# A nanobody against the strands and loops of NudF

The nanobody covered a patch of NudF from Lactobacillaceae where several strands met their neighbouring loops, mixing hydrophobic side chains with charged ones and exposed backbone. All structures and binding effects here were model predictions, and experiments might show something different.

Target sequence: MILAGTSRPKCYLYCTRLTRRRATFCGKLSIVYEMRGLDAVLAPLTNRGKIISEKEVFQGRIFSVSQRQIHTPDGLTVERDVVTHIPAVVVLALTPDRQQALLNVEYRAGINAESYSLPAGLLDPGETALEAAVREVKEETGYVLTQPQAMTQVSTSEGFSSETNTLAWGIVDPNDRGHQHFDRDEFVNSKLVPFTDIVAAVKDGTIHAGQAVAAVTYYLSFLQK

Starting nanobody: QVQLQESGGGLVQAGGSLRLSCAVSGSTFGILYIGWYRQAPGKQREFVASIALGSRLFYRDSVKGRFTISRDNAKNTVYLQMNSLKPEDTAVYYCNAQAPDFDEPFGYVNYWGQGTQVTVSS

The predicted pose of the binder on its target:
Amino acid sequence: MILAGTSRPKCYLYCTRLTRRRATFCGKLSIVYEMRGLDAVLAPLTNRGKIISEKEVFQGRIFSVSQRQIHTPDGLTVERDVVTHIPAVVVLALTPDRQQALLNVEYRAGINAESYSLPAGLLDPGETALEAAVREVKEETGYVLTQPQAMTQVSTSEGFSSETNTLAWGIVDPNDRGHQHFDRDEFVNSKLVPFTDIVAAVKDGTIHAGQAVAAVTYYLSFLQK
Amino acid sequence: QVQLQESGGGLVQAGGSLRLSCAVSGSTFGILYIGWYRQAPGKQREFVASIALGSRLFYRDSVKGRFTISRDNAKNTVYLQMNSLKPEDTAVYYCNAQAPDFDEPFGYVNYWGQGTQVTVSS
């Protein structure tokens, strides 16, 4: 059978191409007449990868590891270690005048170093990404995030990990800071700083947490006016 | 595919206790959360309690201190001990498991049991 067009999206991706104002006819947004989908430019392979077998080999606190036998689209059979990871949110929290944003610095076990980043955390069960954004900003910084909005969602290391991050943004009142609530085994230092300092730190590589870089640059590219 | 089967529902007086069980079978690979939701007549399904990877426990605020979620890995069973029950706790209780959806990036798959009725009388 030929997968004509090789579009992975079924009806719902086509429905998301309907005008953004009309995404209601199947919960989809259609923009088909105003832009080209990538599958019209470069179609995915029709023989998509297939998991033949898998075995969980480790269950950790926030992820698990499995070994998979995979039949790849190019006809090979390979073994891959794959991580299943709890999803997260990363938040660009701005003052109303957009002149300051929340900056975190925290020890990160994965690189064994302090790392500059934005407020972030794992989603709790049953929690939306925007609910998690509000909770994490309050817990880590003591500020109350209002008007939370999603920017986009990103994969962090899709070659081996299921982890996704929702990039969100919203507003904090610089004069309304409550008590920070740290988890007992975490230490986070946070402060409102000039947003231009964050932008400069992204540009020069001082901020290298990928999701923080993505959130700042996405905001500058598509949302800032 | 994970399969979930609830039991332990019933009728109980206010202030009483029940223990719900969720028998877990099939493949559990990739499960991020397993726990309980409930739905009262005419209301949306709502979160009750969950166990994340690494055995972190989560509770809806209205049930904290009254409900306890636990897991027995030898029996592949998740429990919800419900104490000090109130009429407001009357609902169908569903066992739920959540995993990443690898066919649709940014999507998640929910697995549901059939539900068990809990009725708390005044």
């Amino acid at each position: 059978m030929i997968l004509a067009g090789t579009s992975r999206p079924k009806c719902y991706l086509y429905c998301t191409r309907l005008t953004r104002r009309r995404a209601t006819f199947c919960g989809k947004l259609s923009i088909v007449y105003e832009m080209r989908g990538l599958d019209a430019v470069l179609a995915p392979l029709t023989n998509r990868g297939k998991i033949i077998s898998e075995k969980e080999v480790f269950q950790g606190r926030i992820f698990s590891v499995s070994q998979r036998q995979i039949h790849t689209p190019d006809g090979l059979t390979v073994e891959r270690d794959v991580v299943t990871h709890i999803p997260a949110v990363v938040v660009l929290a701005l003052t109303p005048d957009r002149q300051q944003a929340l900056l975190n610095v925290e020890y990160r076990a994965g690189i064994n170093a302090e790392s500059y980043s934005l407020p972030a955390g794992l989603l709790d069960p049953g929690e939306t990404a925007l609910e998690a954004a509000v909770r994490e900003v309050k817990e880590e910084t003591g500020y109350v995030l209002t008007q939370p909005q999603a920017m986009t969602q990103v994969s962090t290391s899709e070659g081996f990990s299921s982890e996704t991050n929702t990039l969100a943004w919203g507003i904090v009142d610089p004069n309304d800071r409550g008590h920070q609530h740290f988890d007992r085994d975490e230490f986070v230092n946070s402060k409102l700083v000039p947003f231009t300092d964050i932008v400069a730190a992204v540009k020069d590589g001082t901020i290298h947490a990928g999701q923080a870089v993505a959130a700042v640059t996405y905001y500058l590219s598509f949302l800032q006016k | 595919q994970v399969q979930l089967q609830e039991s332990g529902g019933g009728l109980v007086q206010a202030g009483g206790s029940l223990r719900l069980s969720c028998a877990v079978s099939g493949s559990t690979f990739g499960i991020l959360y397993i726990g309980w939701y409930r739905q009262a007549p005419g209301k949306q399904r709502e979160f009750v309690a969950s166990i994340a990877l690494g055995s972190r426990l989560f509770y809806r605020d209205s049930v904290k201190g009254r409900f306890t979620i636990s897991r027995d890995n030898a029996k592949n069973t998740v429990y919800l001990q419900m104490n000090s029950l109130k009429p407001e706790d009357t609902a169908v209780y569903y066992c739920n498991a959540q995993a990443p959806d690898f066919d649709e990036p940014f999507g998640y798959v929910n697995y549901w049991g059939q539900g068990t009725q809990v009725t708390v009388s005044s």

Numbering ran sequentially along each chain, without an antibody scheme. Each candidate was built on the best design so far, the incumbent, and compared with it.

## CDR3 and the framework side of CDR2

The first candidate changed Gly107 to Arg, at a CDR3 position with no steady target contact. This was predicted to stabilize the complex, and it became the incumbent. Arginine made no lasting contact either, so the interface offered no direct explanation, though losing a flexible glycine may have steadied the loop.

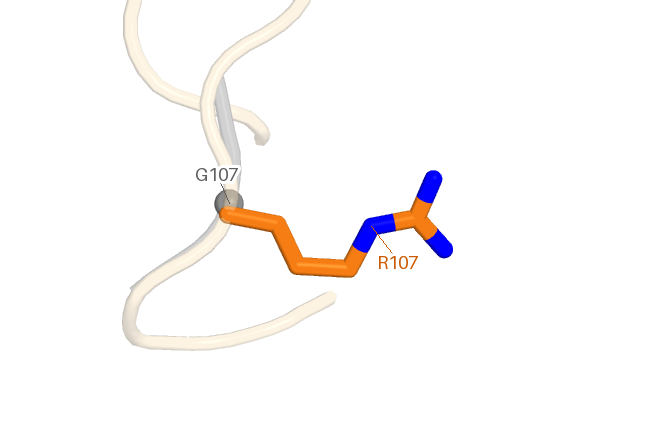
Gly107 to Arg, with the old side chain gray and the new one orange; target residues, blue in these close-ups, are too distant to appear here. In every panel, a dashed line is a polar contact in that particular model; the text follows the consensus of the predictions, so the two can differ.

Next came Phe102 to Tyr in CDR3, where phenylalanine only grazed the target's Arg48 and Arg68. The replacement was predicted to be harmless but was not kept. Tyrosine brushed those residues and Thr84, its hydroxyl finding no steady partner.

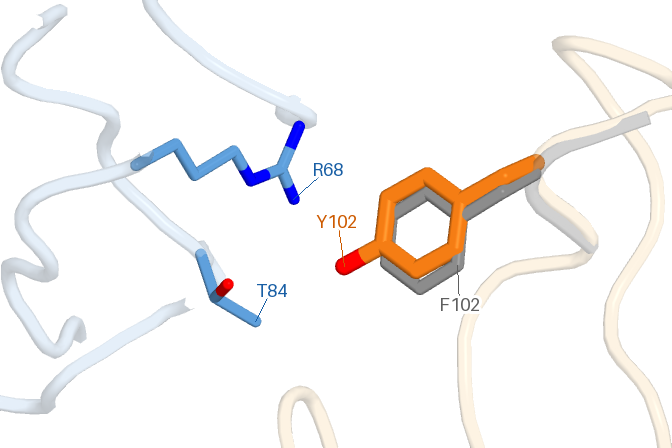
Phe102 to Tyr, with the target's Arg68 and Thr84.

Ser50 to Thr altered a CDR2 residue resting against the target's Pro125. Predicted binding was weaker. Threonine still met the proline, but the binder's Tyr33 lost contact with the target's Asp124, suggesting that the extra methyl crowded a snug corner.

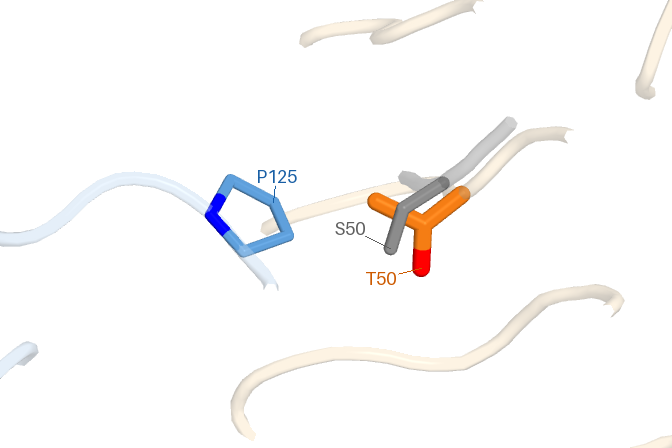
Ser50 to Thr, beside the target's Pro125.

## CDR1 and the surface around the target's Ile86

One candidate combined Gly30 to Ala, Leu32 to Val and Phe102 to Trp. Gly30 had skimmed the target's Thr84, Leu32 had lain across Thr84, His85 and Ile86, and Phe102 had grazed Arg48 and Arg68. The combination was expected to hurt. Alanine still skimmed Thr84, valine held only Ile86 and tryptophan reached Ile51, while the binder's Tyr108 lost its hydrogen bond to the target's Thr164. Valine's shorter reach was a plausible cause, but was never isolated.

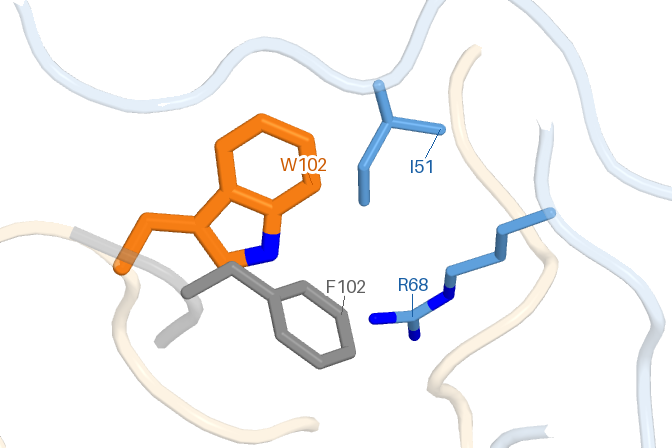
Phe102 to Trp, with the target's Ile51 and Arg68.

Tyr108 to His replaced the CDR3 ring that leaned on the target's Pro87 and hydrogen-bonded to Thr164. Predicted binding was about unchanged, and the incumbent stayed. Histidine kept only the proline contact, hinting that ring packing mattered more than the bond.

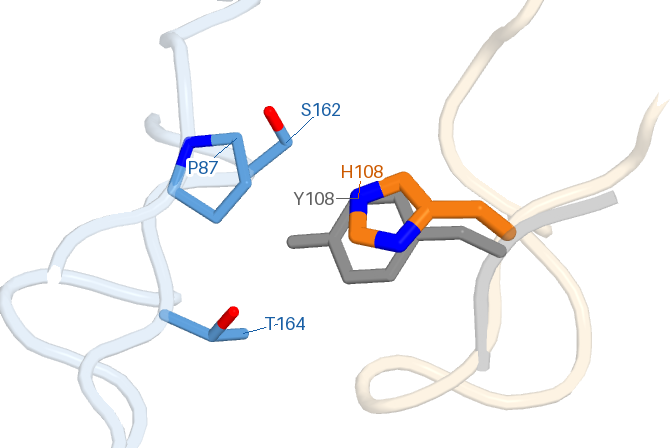
Tyr108 to His, with the target's Pro87, Ser162 and Thr164.

Tyr33 to Phe removed the hydroxyl from a CDR1 residue that bonded to the target's Leu123 backbone and touched Asp124 and Pro125. This was predicted to be neutral and was not adopted. Phenylalanine sat against Ile86 and Pro125, so hydrophobic contact apparently sufficed.

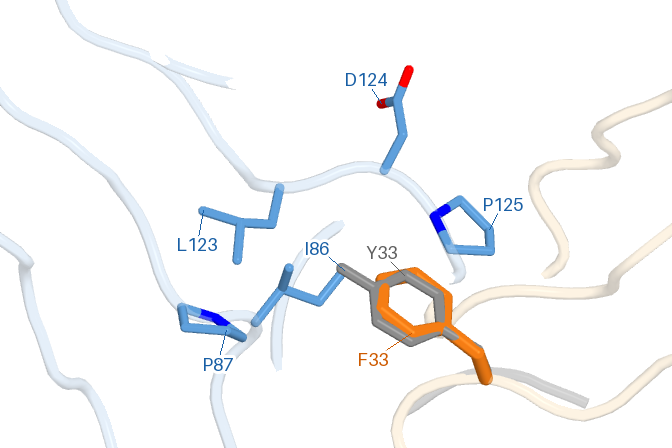
Tyr33 to Phe, with the target's Ile86, Leu123, Asp124 and Pro125.

Phe29 to His, Gly30 to Ser and Leu53 to Tyr came together. Phe29 had covered the target's Glu54, Ser66 and Arg68, Gly30 had skimmed Thr84, and Leu53 in CDR2 had met Gln59, Phe63 and Ile86. The candidate was expected to be a weaker binder. Histidine retained only Glu54, serine brushed Arg68 and tyrosine shifted to Ser64 and Thr84, while the binder's Leu32 lost Thr84. Tyrosine may have been too bulky for leucine's hydrophobic niche, though the other replacements could have contributed.

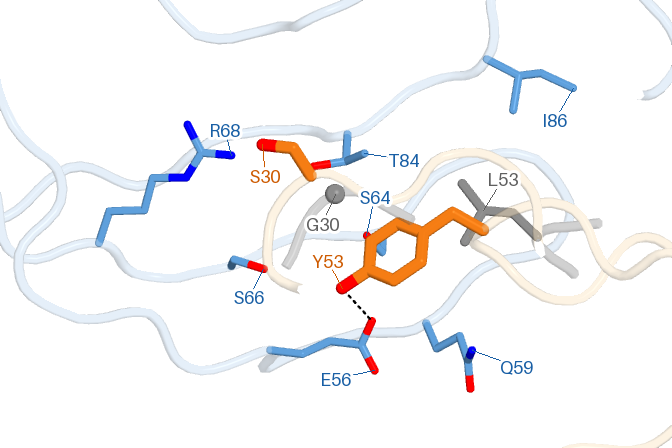
Leu53 to Tyr and Gly30 to Ser, with the target's Gln59, Ser64, Arg68, Thr84 and Ile86.

## Across the three binding loops

The next candidate carried Phe29 to Pro, Tyr33 to Ile and Phe106 to Tyr. The old rings had contacted, respectively, the target's Glu54, Ser66 and Arg68; Leu123 through Pro125; and Gln153, Val154 and Thr164. Predicted binding was far weaker. No reliable binding arrangement emerged, leaving no contacts to interpret. Proline could have distorted CDR1, and isoleucine lacked the flat face of the ring it replaced.

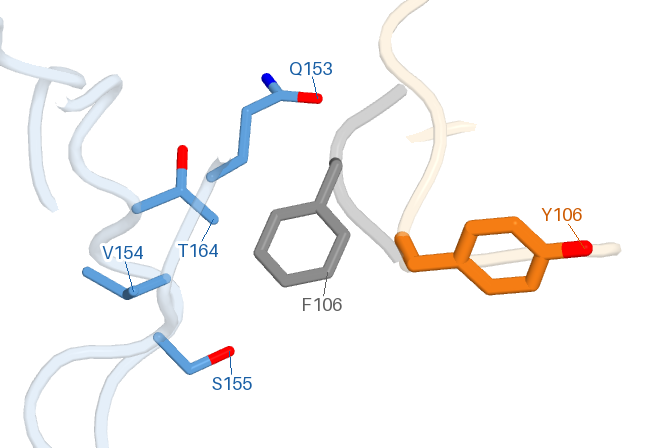
Phe106 to Tyr, laid onto the earlier design's pose, with the target's Gln153, Val154, Ser155 and Thr164.

Another combined Tyr33 to Asp, Pro100 to Leu and Phe106 to Tyr. Tyr33 and Phe106 had the partners just described, and Pro100 in CDR3 rested on the target's Thr84 and Ser162. This was predicted to destabilize the complex greatly, and the nanobody's placement was again uncertain. Aspartate might have been repelled by the target's Asp124. However, both this candidate and the previous one lost the ring at 33 and gained Tyr106, so those effects could not be separated.

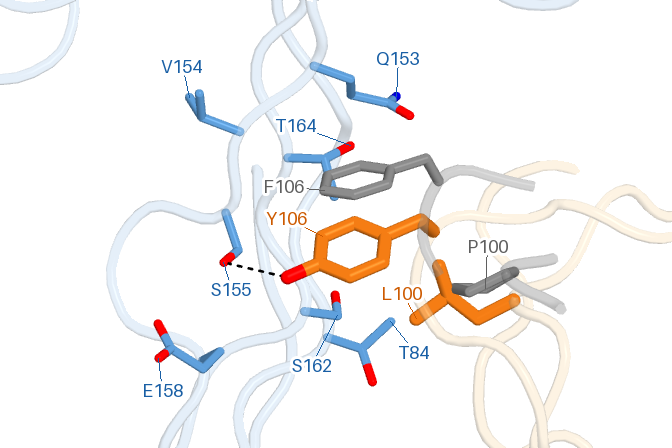
Phe106 to Tyr and Pro100 to Leu, with the target's Thr84, Gln153, Val154, Ser162 and Thr164.

Leu53 to Pro, Gly54 to Pro and Tyr108 to Thr followed. Leu53 had met the target's Gln59, Phe63 and Ile86, Gly54 had bonded backbone to backbone with Gly60, and Tyr108 had engaged Pro87 and Thr164. The set was predicted to be harmful. Pro53 and Thr108 had no steady partners, and Pro54 touched Gln59 through Arg61 without the bond, perhaps because proline lacks a backbone NH. The binder's Leu32 also lost the target's Thr84. New bonds from its Gln98 and Phe106 to the target's Gly126 and Gln153 evidently did not compensate.

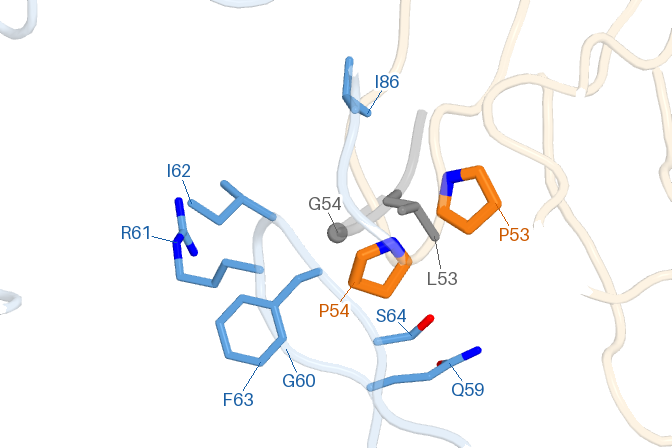
Leu53 to Pro and Gly54 to Pro, with the target's Gln59 through Ser64 and Ile86.

## CDR3 along the target's Gln153 and Pro87

Phe106 to Arg replaced the ring lying on the target's Gln153, Val154 and Thr164. It was expected neither to help nor to hurt, and was left behind. Arginine touched Thr164 and bonded through its backbone to Gln153, while the binder's Tyr108 gained a bond to the target's Ser162 backbone. These may have offset the lost packing.

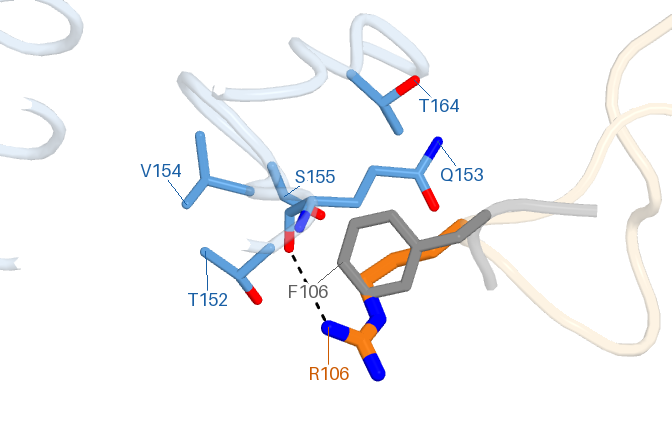
Phe106 to Arg, with the target's Thr152 through Ser155 and Thr164.

Phe29 to Asn, Phe102 to Tyr and Phe106 to Leu changed rings that had, respectively, covered the target's Glu54, Ser66 and Arg68, grazed Arg48 and Arg68, and lain on Gln153, Val154 and Thr164. Predicted binding was stronger, and all were carried forward. Asparagine bonded to the Glu54 backbone, and tyrosine to Arg68 and Thr84. Leucine fitted against Gln153, Ser155 and Thr164, with a backbone bond to Gln153. The binder's Arg56 and Tyr108 also gained bonds to the backbones of the target's Arg61 and Ser162. A slimmer residue at 106 may have let CDR3 settle closer, but leucine was never tested alone.

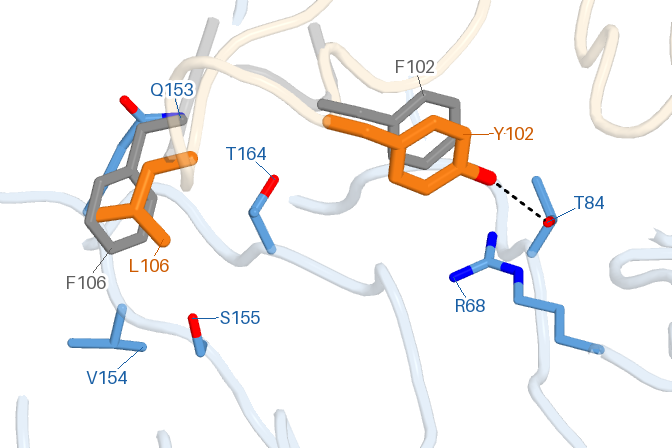
Phe106 to Leu and Phe102 to Tyr, with the target's Arg68, Thr84, Gln153, Ser155 and Thr164.

Then came Tyr33 to Phe, Ser55 to Gly and Gln98 to Tyr. Tyr33 had touched the target's Ile86, Asp124 and Pro125 and bonded to Leu123, whereas Ser55 in CDR2 and Gln98 in CDR3 had no steady partners. This candidate was expected to be a stronger binder and became the incumbent. Phe33 kept the packing, Gly55 remained out of contact, and Tyr98 reached Pro87. The binder's Tyr108 traded its Thr164 bond for one to the target's His85 backbone, while Leu53 lost Ile86 and Arg56 lost its Arg61 bond. Aromatic rings pack well against proline, making Tyr98 a plausible but unproven contributor.

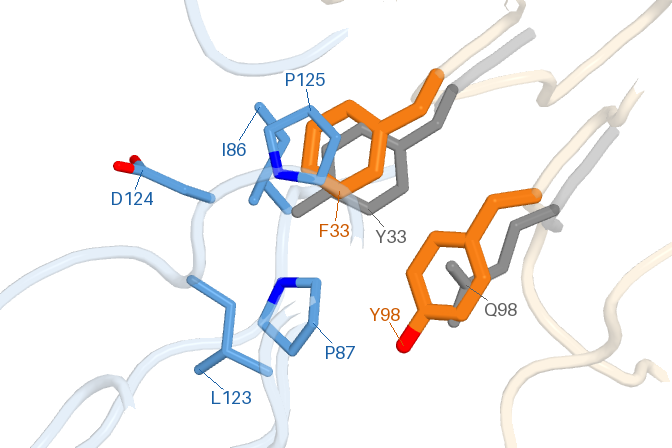
Tyr33 to Phe and Gln98 to Tyr, with the target's Ile86, Pro87, Asp124 and Pro125.

## The target's Glu54, Phe63 and Ser162 regions

Asn29 to Phe reverted the residue that touched the target's Glu54 and bonded to its backbone. Predicted binding was essentially the same, so asparagine stayed. Phenylalanine lay on Glu54 and Glu56, suggesting that packing could substitute for the bond and that Asn29 had not driven the earlier gain.

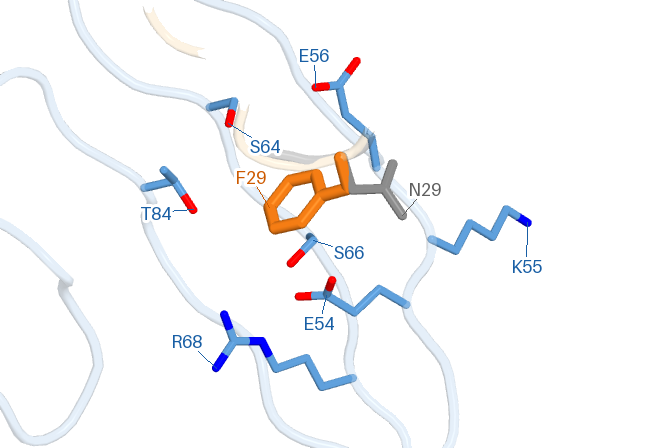
Asn29 to Phe, with the target's Glu54, Glu56, Ser66 and Arg68.

Leu53 to Ile, Pro100 to Val and Tyr108 to His arrived together. Leu53 had met the target's Gln59 and Ile62 through Ser64, and Pro100 had met Thr84 and Ser162. Tyr108 had touched Pro87 and Thr164 and bonded to the His85 and Ser162 backbones. The set was predicted to be harmless, but was not kept. Isoleucine covered Ile62 through Ser64, Thr84 and Ile86, valine kept Ser162, and histidine kept Pro87. Broader packing at 53 may have balanced the losses.

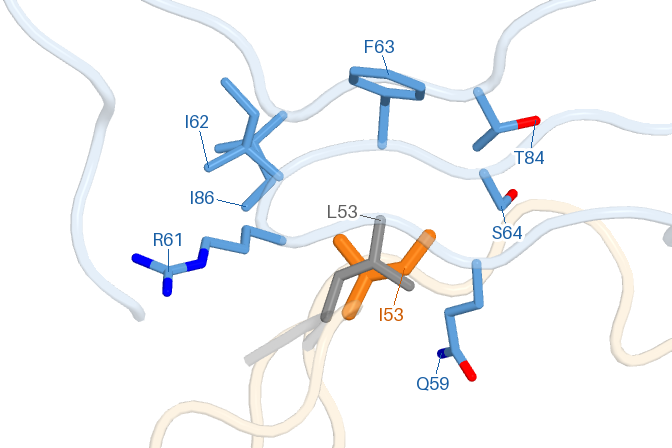
Leu53 to Ile, with the target's Ile62, Phe63, Ser64, Thr84 and Ile86.

Leu53 to Ile appeared again, with Phe58 to Tyr and Asp101 to Asn. Leu53 had the same partners, Phe58 in CDR2 rested on the target's Asp124 and Pro125, and Asp101 in CDR3 had no steady contact. These replacements were predicted to destabilize the complex. Isoleucine packed much as in the previous candidate, tyrosine kept both partners, and asparagine remained unengaged. The binder's Ile53 and Gly54 gained backbone bonds to the target's Gln59 and Arg61, and Tyr108 swapped its His85 bond for Thr164. These contacts did not explain the decline, though isoleucine's earlier tolerance cast suspicion on the other replacements.

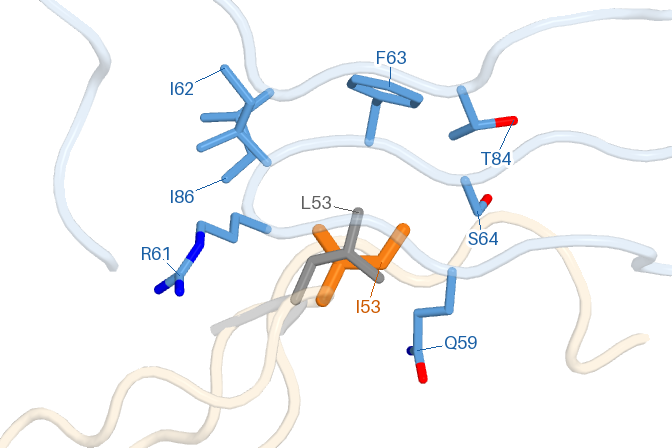
Leu53 to Ile, with the target's Gln59, Arg61, Ile62, Phe63, Ser64 and Ile86.

Tyr108 to Ile removed the ring that touched the target's Pro87 and Thr164 and bonded to the His85 and Ser162 backbones. It was expected to hurt. Isoleucine only brushed Ser162, the binder's Pro100 lost that same target residue, and Leu106 lost its Gln153 bond and Ser155 contact. Since histidine had been tolerated, a flat ring here probably helped seat CDR3.

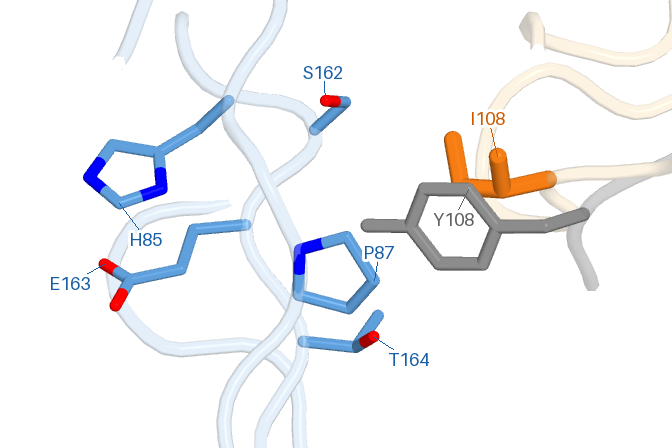
Tyr108 to Ile, with the target's His85, Pro87, Ser162 and Thr164.

## The whole interface

The best design was the last incumbent, carrying Phe29 to Asn, Tyr33 to Phe, Ser55 to Gly, Gln98 to Tyr, Phe102 to Tyr, Phe106 to Leu and Gly107 to Arg. Its predicted binding was far stronger than the starting nanobody's, with a confidently modelled interface.

Final nanobody: QVQLQESGGGLVQAGGSLRLSCAVSGSTNGILFIGWYRQAPGKQREFVASIALGGRLFYRDSVKGRFTISRDNAKNTVYLQMNSLKPEDTAVYYCNAYAPDYDEPLRYVNYWGQGTQVTVSS

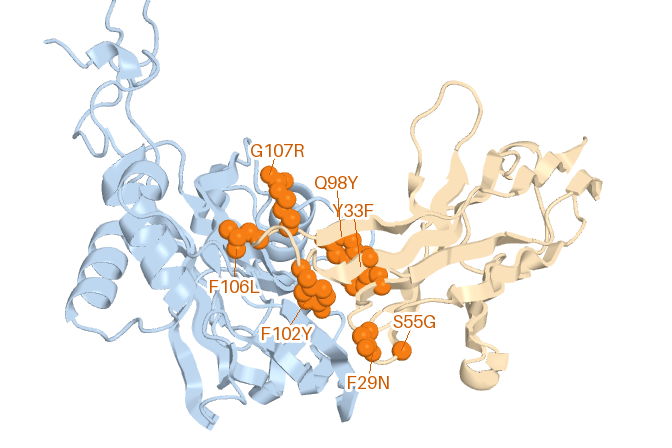
The final complex, with the target pale blue, the binder pale orange and side chains that differ from the start as orange spheres.

The predictions favored aromatic rings around the target's prolines: Phe33, Phe47 and Phe58 at Pro125, with a small Ser50 alongside, and Tyr98 and Tyr108 at Pro87. Hydroxyls at binder positions 33 and 108 appeared dispensable. On weaker evidence from combined replacements, they favored Leu32 across the target's Thr84 through Ile86, leucine or isoleucine at 53 beside Phe63, Gly54 bonding to Gly60, and Leu106 along Gln153.

At the edges, the binder's Asp103 kept a salt bridge to the target's Arg48, its Tyr102 bonded to Arg68, and position 29 accepted asparagine or phenylalanine. Arg107 was favored without steady contact. The predictions argued against Thr50 and Ile108 and, less directly, against losing the ring at 33, shortening Leu32, putting tyrosine at 53 or 106, or introducing proline at 29, 53 or 54.